The target is a bacterial DUF1883 domain-containing protein.

Target sequence: MNFLHYELRLKKGDVVEVKIDKQANVQLLDEISFTNYKKGKKYSSIGGLSKDLLVKLTSPYKGLWHLVVDLGGHAGTVKASVQVNKG

Starting nanobody (VHH), numbered sequentially along the chain: QVQLQESGGGLVEAGGSLRLSCLGSGLTDSLVSMGWFRQAPGKEREFVASISWDGGSTNYADSVKGRFTISRDNAKNTVYLQMSSLKPEDTAVYYCAGFKPGGIIVWGQGTQVTVSS

Predicted structure:
Amino acid sequence: MNFLHYELRLKKGDVVEVKIDKQANVQLLDEISFTNYKKGKKYSSIGGLSKDLLVKLTSPYKGLWHLVVDLGGHAGTVKASVQVNKG
Amino acid sequence: QVQLQESGGGLVEAGGSLRLSCLGSGLTDSLVSMGWFRQAPGKEREFVASISWDGGSTNYADSVKGRFTISRDNAKNTVYLQMSSLKPEDTAVYYCAGFKPGGIIVWGQGTQVTVSS
Repeated sequence: MNFLHYELRLKKGDVVEVKIDKQANVQLLDEISFTNYKKGKKYSSIGGLSKDLLVKLTSPYKGLWHLVVDLGGHAGTVKASVQVNKG
Repeated sequence: QVQLQESGGGLVEAGGSLRLSCLGSGLTDSLVSMGWFRQAPGKEREFVASISWDGGSTNYADSVKGRFTISRDNAKNTVYLQMSSLKPEDTAVYYCAGFKPGGIIVWGQGTQVTVSS
């Protein structure tokens, strides 16, 4: 299954608002975790499986962050829109 | 659960070198990765470098690439930051960080690095 991917340069306290059209995994990952996510290795993420269609994720530190939206390997597509509220 | 203790900070002249150490204790096998951050007075804490638990992946802030090297000694539960070609703008408190699943970050107490010109 593919994933949606957004590169976001964030500061501590920035809030990533994600609107999804169905239940999906919505995760914010730093660089090491995104590398591991792509390789199927253990990773750290903010967020997770969401049934709520509006997801808010807060950056814990400044850096390049990777927002990923996926369906956990299930078939189908998900639509997402992403907005960053600067803190 | 996880405790991190930095050491190796100090005063160094510009162009010099310094090695920081971060000793982990407790449930360190719960960590996905470890890294270093720094905070200069009046500024936000910023990412410096990170290394995956297995040592296979590293990441560096652009400002330190080519000058700093992160490494891990699995036998000693220790992560190192080798700093060379130090500049006055590298002056900061350096914090060791451990990254757990779920976005949880464990912080050390910090060690001061001061680079004089």

All structures and binding effects described here are computed predictions, not experimental measurements.

What happens when the first trial puts S52G/D54G into the nanobody's CDR2? The result is a large predicted loss. In the parent sequence, S52 grazes I32 and N36 on a target helix, and D54 forms a salt bridge with target K41. The variant has no reliable pose. Two glycines remove both side chains and may loosen the loop, but their effects cannot be separated.

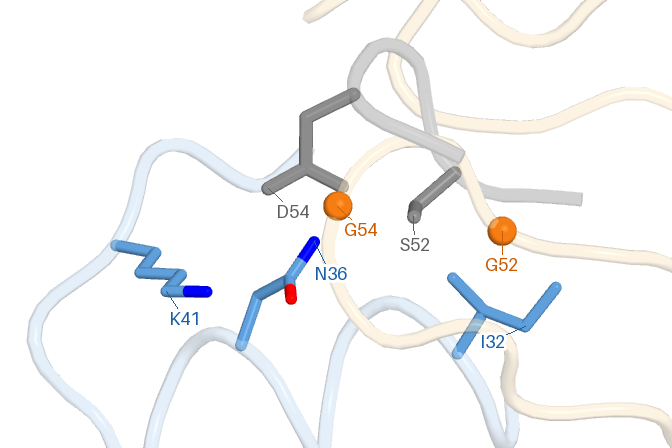
S52G/D54G beside target I32, N36 and K41, with old side chains in gray, new ones in orange and target residues in blue. Each close-up shows one of several predicted models, with close polar atoms joined by dashes; the discussion ignores those that don't recur across predictions.

How does S52T/G103R fare, with one mutation in CDR2 and one in CDR3? It ranks far lower. The backbone of G103 hydrogen-bonds to target S44 and to the backbone of target S45, while S52 lies lightly against the helix. With the substitutions, the model cannot place the binder with confidence. A branched threonine or a long arginine could crowd these close approaches, and either might be responsible.

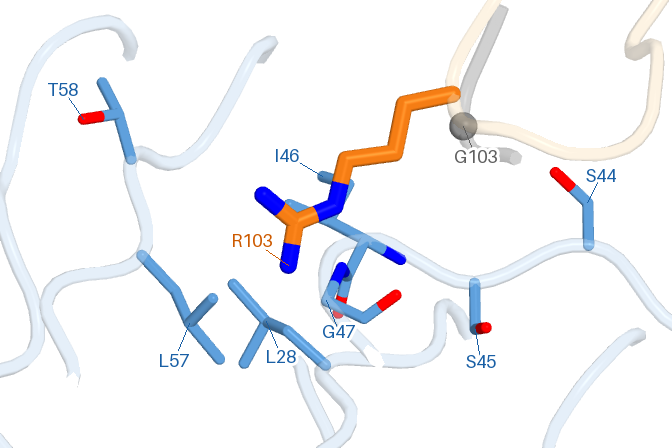
G103R laid onto the parent's pose, near target S44, S45, I46 and their neighbors.

What does G55D do in CDR2? It is expected to reduce affinity sharply. G55 has no consistent contact with the target, yet the aspartate variant lacks a dependable pose, so the contacts do not explain the result. Glycine can adopt backbone angles that other residues find costly, and the loop may rely on that freedom.

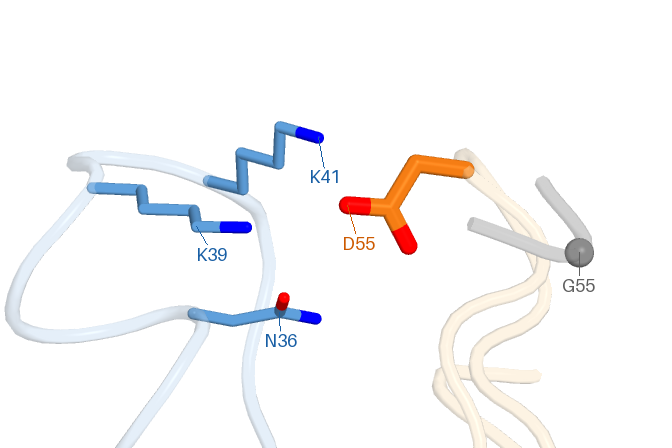
G55D laid onto the parent's pose, near target N36, K39 and K41.

What comes of removing a hydroxyl from CDR2 with S50A? The mutation is predicted to be neutral. S50 only brushes target I32, whereas A50 packs against it, and binder S57 now does so too. A methyl group suits an isoleucine neighbor, but the added packing brings no clear advantage, and the parent sequence keeps its serine.

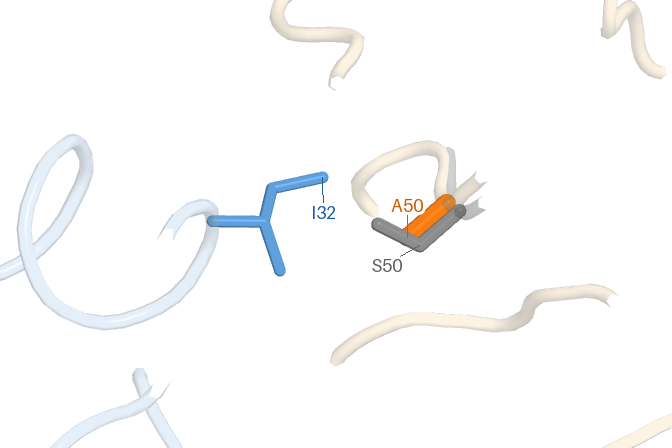
S50A beside target I32.

How does the design respond to leucine in CDR2, with S52L? It ranks much lower. The serine's light touch on target I32 and N36 gives way to a complex with no trustworthy pose. Leucine is a natural chemical partner for isoleucine, so size is the likelier problem: the gap between CDR2 and the helix may be too narrow for it.

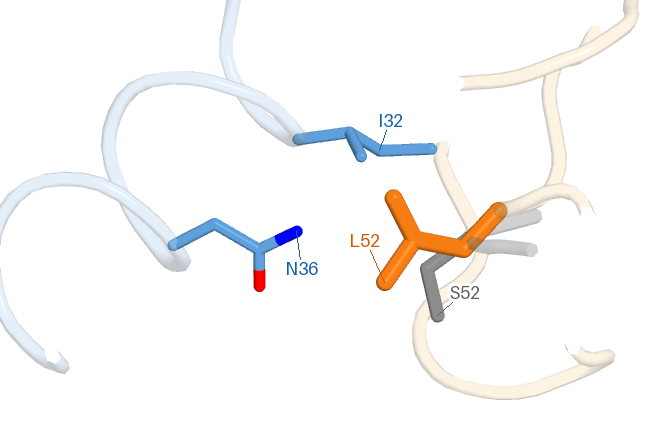
S52L beside target I32 and N36.

What is the effect of an acidic side chain in CDR1, through L31E? It is predicted to be strongly deleterious. L31 makes only glancing contact with target K42. Glutamate could in principle pair with that lysine, but no convincing binding arrangement emerges. So faint an original contact explains little, though the leucine may help to hold CDR1 in shape.

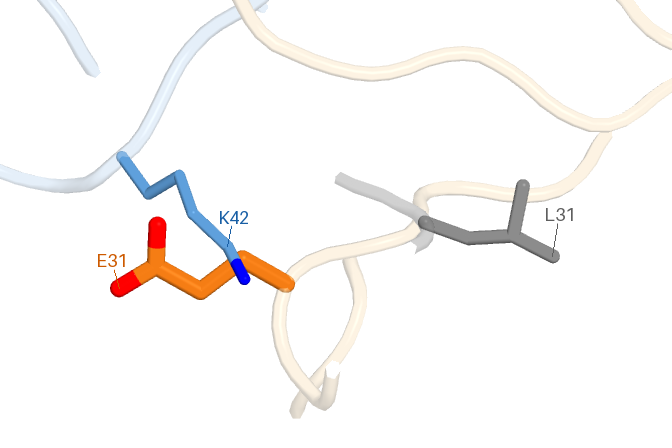
L31E laid onto the parent's pose, near target K42.

Where does S50D/I105V rank? It falls far below the parent sequence. S50 in CDR2 skims target I32, and I105 in CDR3 packs against target P60 and Y61; the variant has no well-defined pose. Aspartate puts a charge beside a hydrophobic residue, while valine shortens the side chain that reaches the tyrosine. Both are plausible costs, and this trial cannot apportion them.

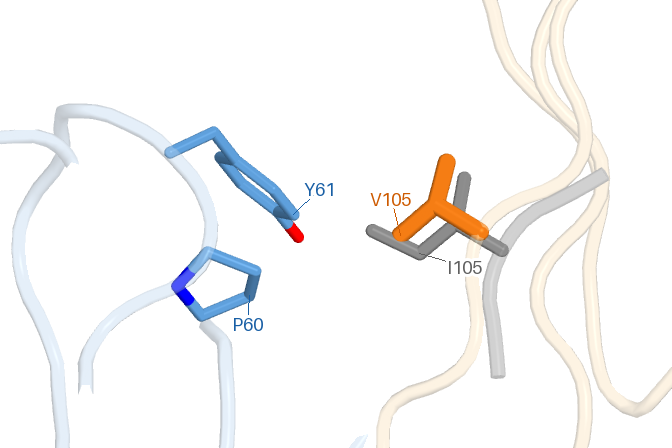
I105V beside target P60 and Y61.

What follows from enlarging a CDR1 side chain with V32W? A large loss is predicted. V32 rests against the target loop at K42, Y43 and S44, and with tryptophan the binder cannot be docked reliably. Valine probably fills the available space already, so an indole ring would push away the same loop that CDR3 holds by hydrogen bonds.

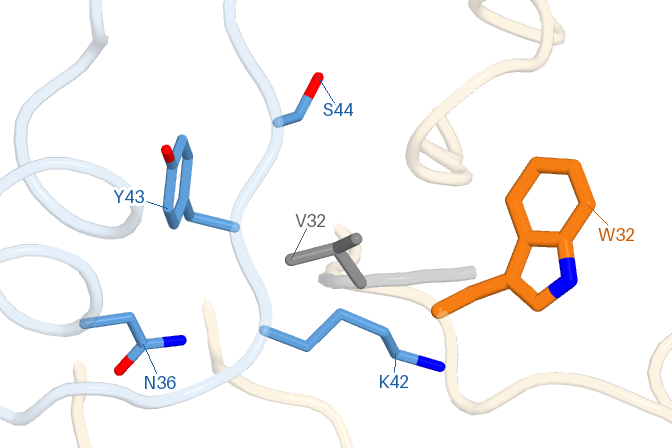
V32W laid onto the parent's pose, near target N36, K42, Y43 and S44.

And what of tryptophan one position along, in S33W? This mutation is expected to reduce affinity greatly. Binder S33 just reaches target I32, and the variant yields no credible pose. A light contact need not mean that there is room to spare: this position probably faces the helix too closely for a large ring.

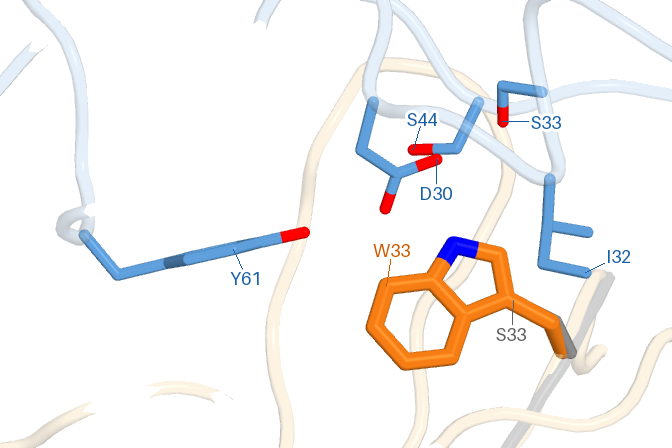
S33W laid onto the parent's pose, near target D30, I32, S33, S44 and Y61.

What does the pair N59D/G103P bring? It gives a predicted loss, milder than the earlier ones. In CDR2, D59 packs against target E31 and I32 as N59 did, but now sets a negative charge beside a glutamate. In CDR3, P103 loses the glycine's hydrogen bonds to target S44 and S45 and only grazes S45, although binder G102 picks up a backbone bond to S44. Proline has no amide hydrogen to donate, so disrupted backbone pairing, charge repulsion or both could account for the drop.

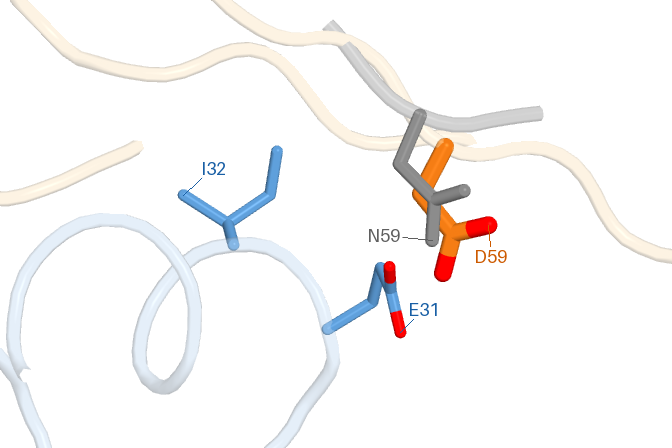
N59D beside target E31 and I32.

How does alanine compare with serine in S52A? The mutation is predicted to be beneficial, and the variant becomes the parent sequence. A52 still touches target I32 lightly but no longer reaches N36. Elsewhere, binder S33 now packs on target I32, and P101 in CDR3 packs on target K42. Dropping the hydroxyl may let the nanobody settle closer to the target. Given the leucine result, small size appears to matter more here than hydrophobicity alone.

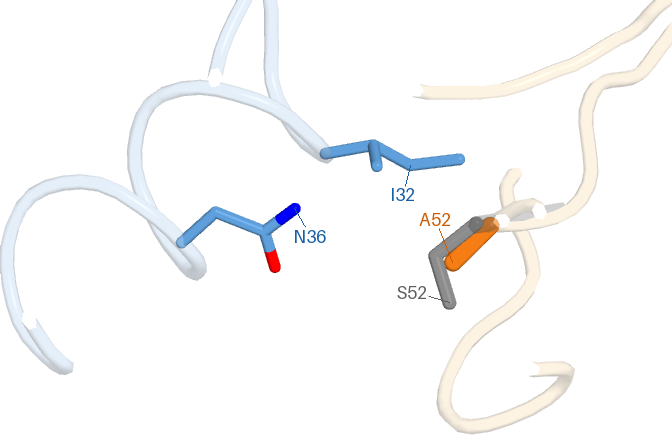
S52A beside target I32 and N36.

What happens when S57N/K100I is added to this background? The pair is expected to enhance affinity, and both mutations join S52A in the parent sequence. In CDR2, S57 only brushed target I32, whereas N57 extends lightly along the helix to I32, T35, N36 and K39. In CDR3, I100 keeps the backbone hydrogen bond that K100 made to target S44. Asparagine may suit the helix's polar face, and removing a positive charge may help near target K41 and K42, but neither mutation is tested alone.

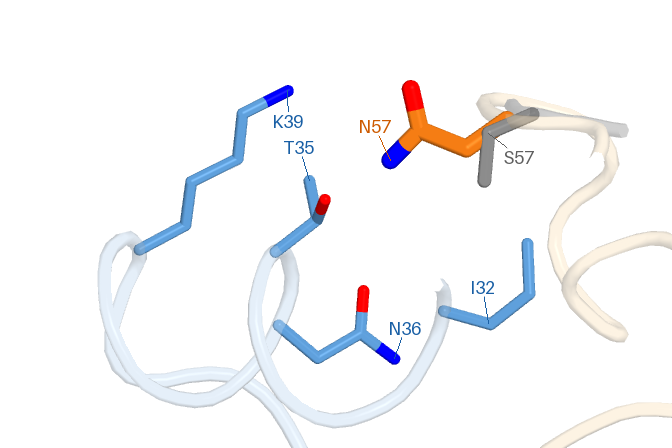
S57N beside target I32, T35, N36 and K39.

What does arginine do in CDR1, with S33R? The variant ranks far lower. Binder S33 packs against target I32 in the current parent, and its replacement leaves the model unsure where the nanobody sits. Arginine and tryptophan differ greatly in chemistry but are both large, which points to limited space as the shared cause.

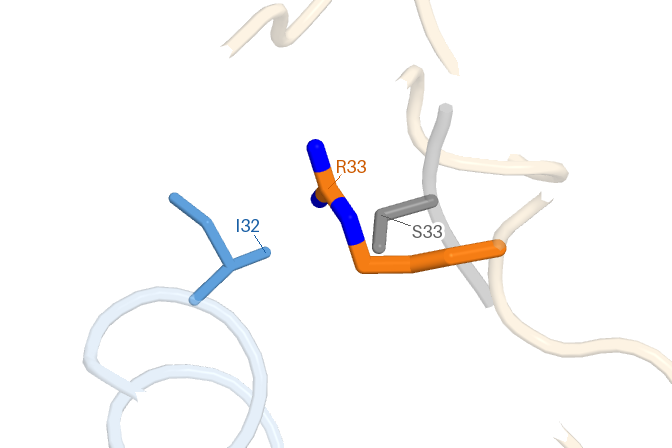
S33R beside target I32.

How do the CDR1 and CDR3 mutations L31F/I105S play out together? They produce a heavy predicted loss. In the parent sequence, the L31 backbone now hydrogen-bonds to target K42, and I105 packs on target Y61. No dependable pose remains after the change. Serine removes a hydrophobic partner for the tyrosine, and phenylalanine may reshape CDR1; either could be enough.

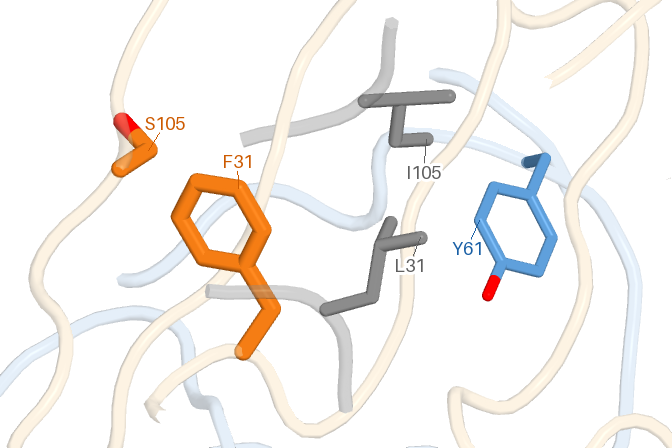
L31F/I105S, with target Y61.

What is the outcome of G103H in CDR3? It is predicted to be highly deleterious. H103 keeps the backbone pairing with target S45 and adds packing on target I46, but the hydrogen bond to target S44 disappears, as does the contact between binder I105 and target Y61. Making room for the ring seems to displace CDR3. The arginine and proline variants also rank lower, consistent with a preference for glycine, though only this trial isolates the position.

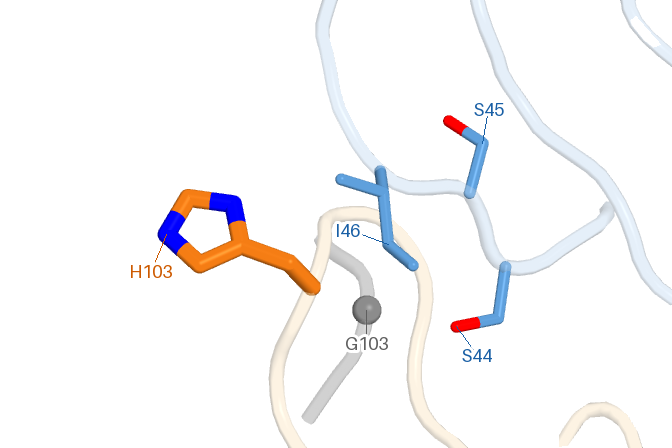
G103H beside target S44, S45 and I46.

How does D29S/P101Y compare with the parent sequence? It ranks far lower. In CDR1, S29 retains the backbone hydrogen bond that D29 makes to target K42, and in CDR3, Y101 packs on that lysine as P101 does. The contacts therefore offer no explanation. Losing a negative charge near the lysine, or losing proline's restraint on the loop, might contribute.

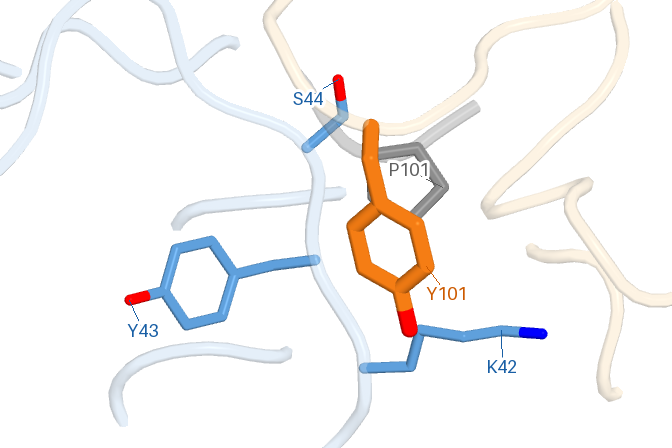
P101Y beside target K42, Y43 and S44.

What does exchanging aspartate for serine in CDR2, D54S, change? It is predicted to be neutral, and the parent sequence stays as it is. The salt bridge to target K41 goes, S54 finds no steady partner, and binder N59 stops packing on target I32. Exposed salt bridges often contribute little because water solvates both charges well. This suggests that the large loss with S52G/D54G involves more than the missing salt bridge.

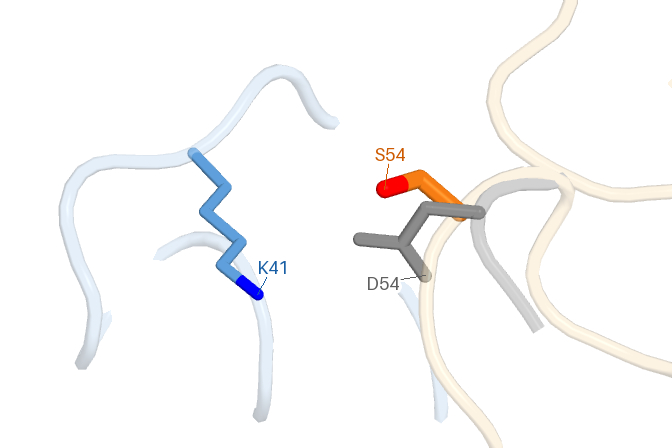
D54S beside target K41.

The best design overall carries S52A/S57N/K100I. It ranks far above the starting nanobody, and its interface is predicted with confidence.

Final sequence: QVQLQESGGGLVEAGGSLRLSCLGSGLTDSLVSMGWFRQAPGKEREFVASIAWDGGNTNYADSVKGRFTISRDNAKNTVYLQMSSLKPEDTAVYYCAGFIPGGIIVWGQGTQVTVSS

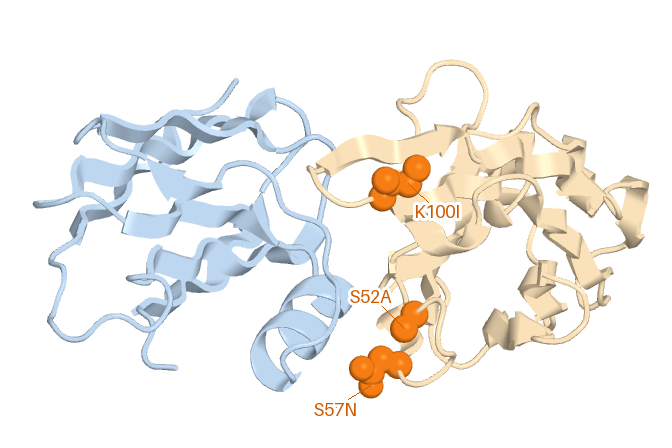
The final complex, with the target in pale blue, the binder in pale orange and the side chains that differ from the start as orange spheres.

So what does this target want from a binder? Along its K42 to S45 loop, the predictions favor close backbone contact. Binder D29 and L31 hydrogen-bond through their backbones to K42, I100 to S44, and G103 to S44 and S45, while V32 and P101 supply compact packing. Glycine is preferred at 103, and tryptophan at 32 and glutamate at 31 are best avoided.

Against the helix around target I32, the predictions favor small side chains: alanine at binder position 52, serine at 33, and either at 50. Bulky residues at 33 or 52 bring large predicted losses. N59 packs on target E31 and I32, and asparagine at 57 is favored in combination with isoleucine at 100. Nearby, glycine at 55 is preferred to aspartate, while the salt bridge from D54 to target K41 appears dispensable.

Finally, target Y61 is met by a hydrophobic cluster of framework F37 and F47 with F99 and I105 from CDR3. The phenylalanines are untested, and I105 is changed only in pairs, but every variant that shortens it or pulls it off Y61 ranks far lower. Overall, the predictions favor preserving that cluster and the backbone hydrogen bonds, and avoiding added bulk where the two proteins already lie close.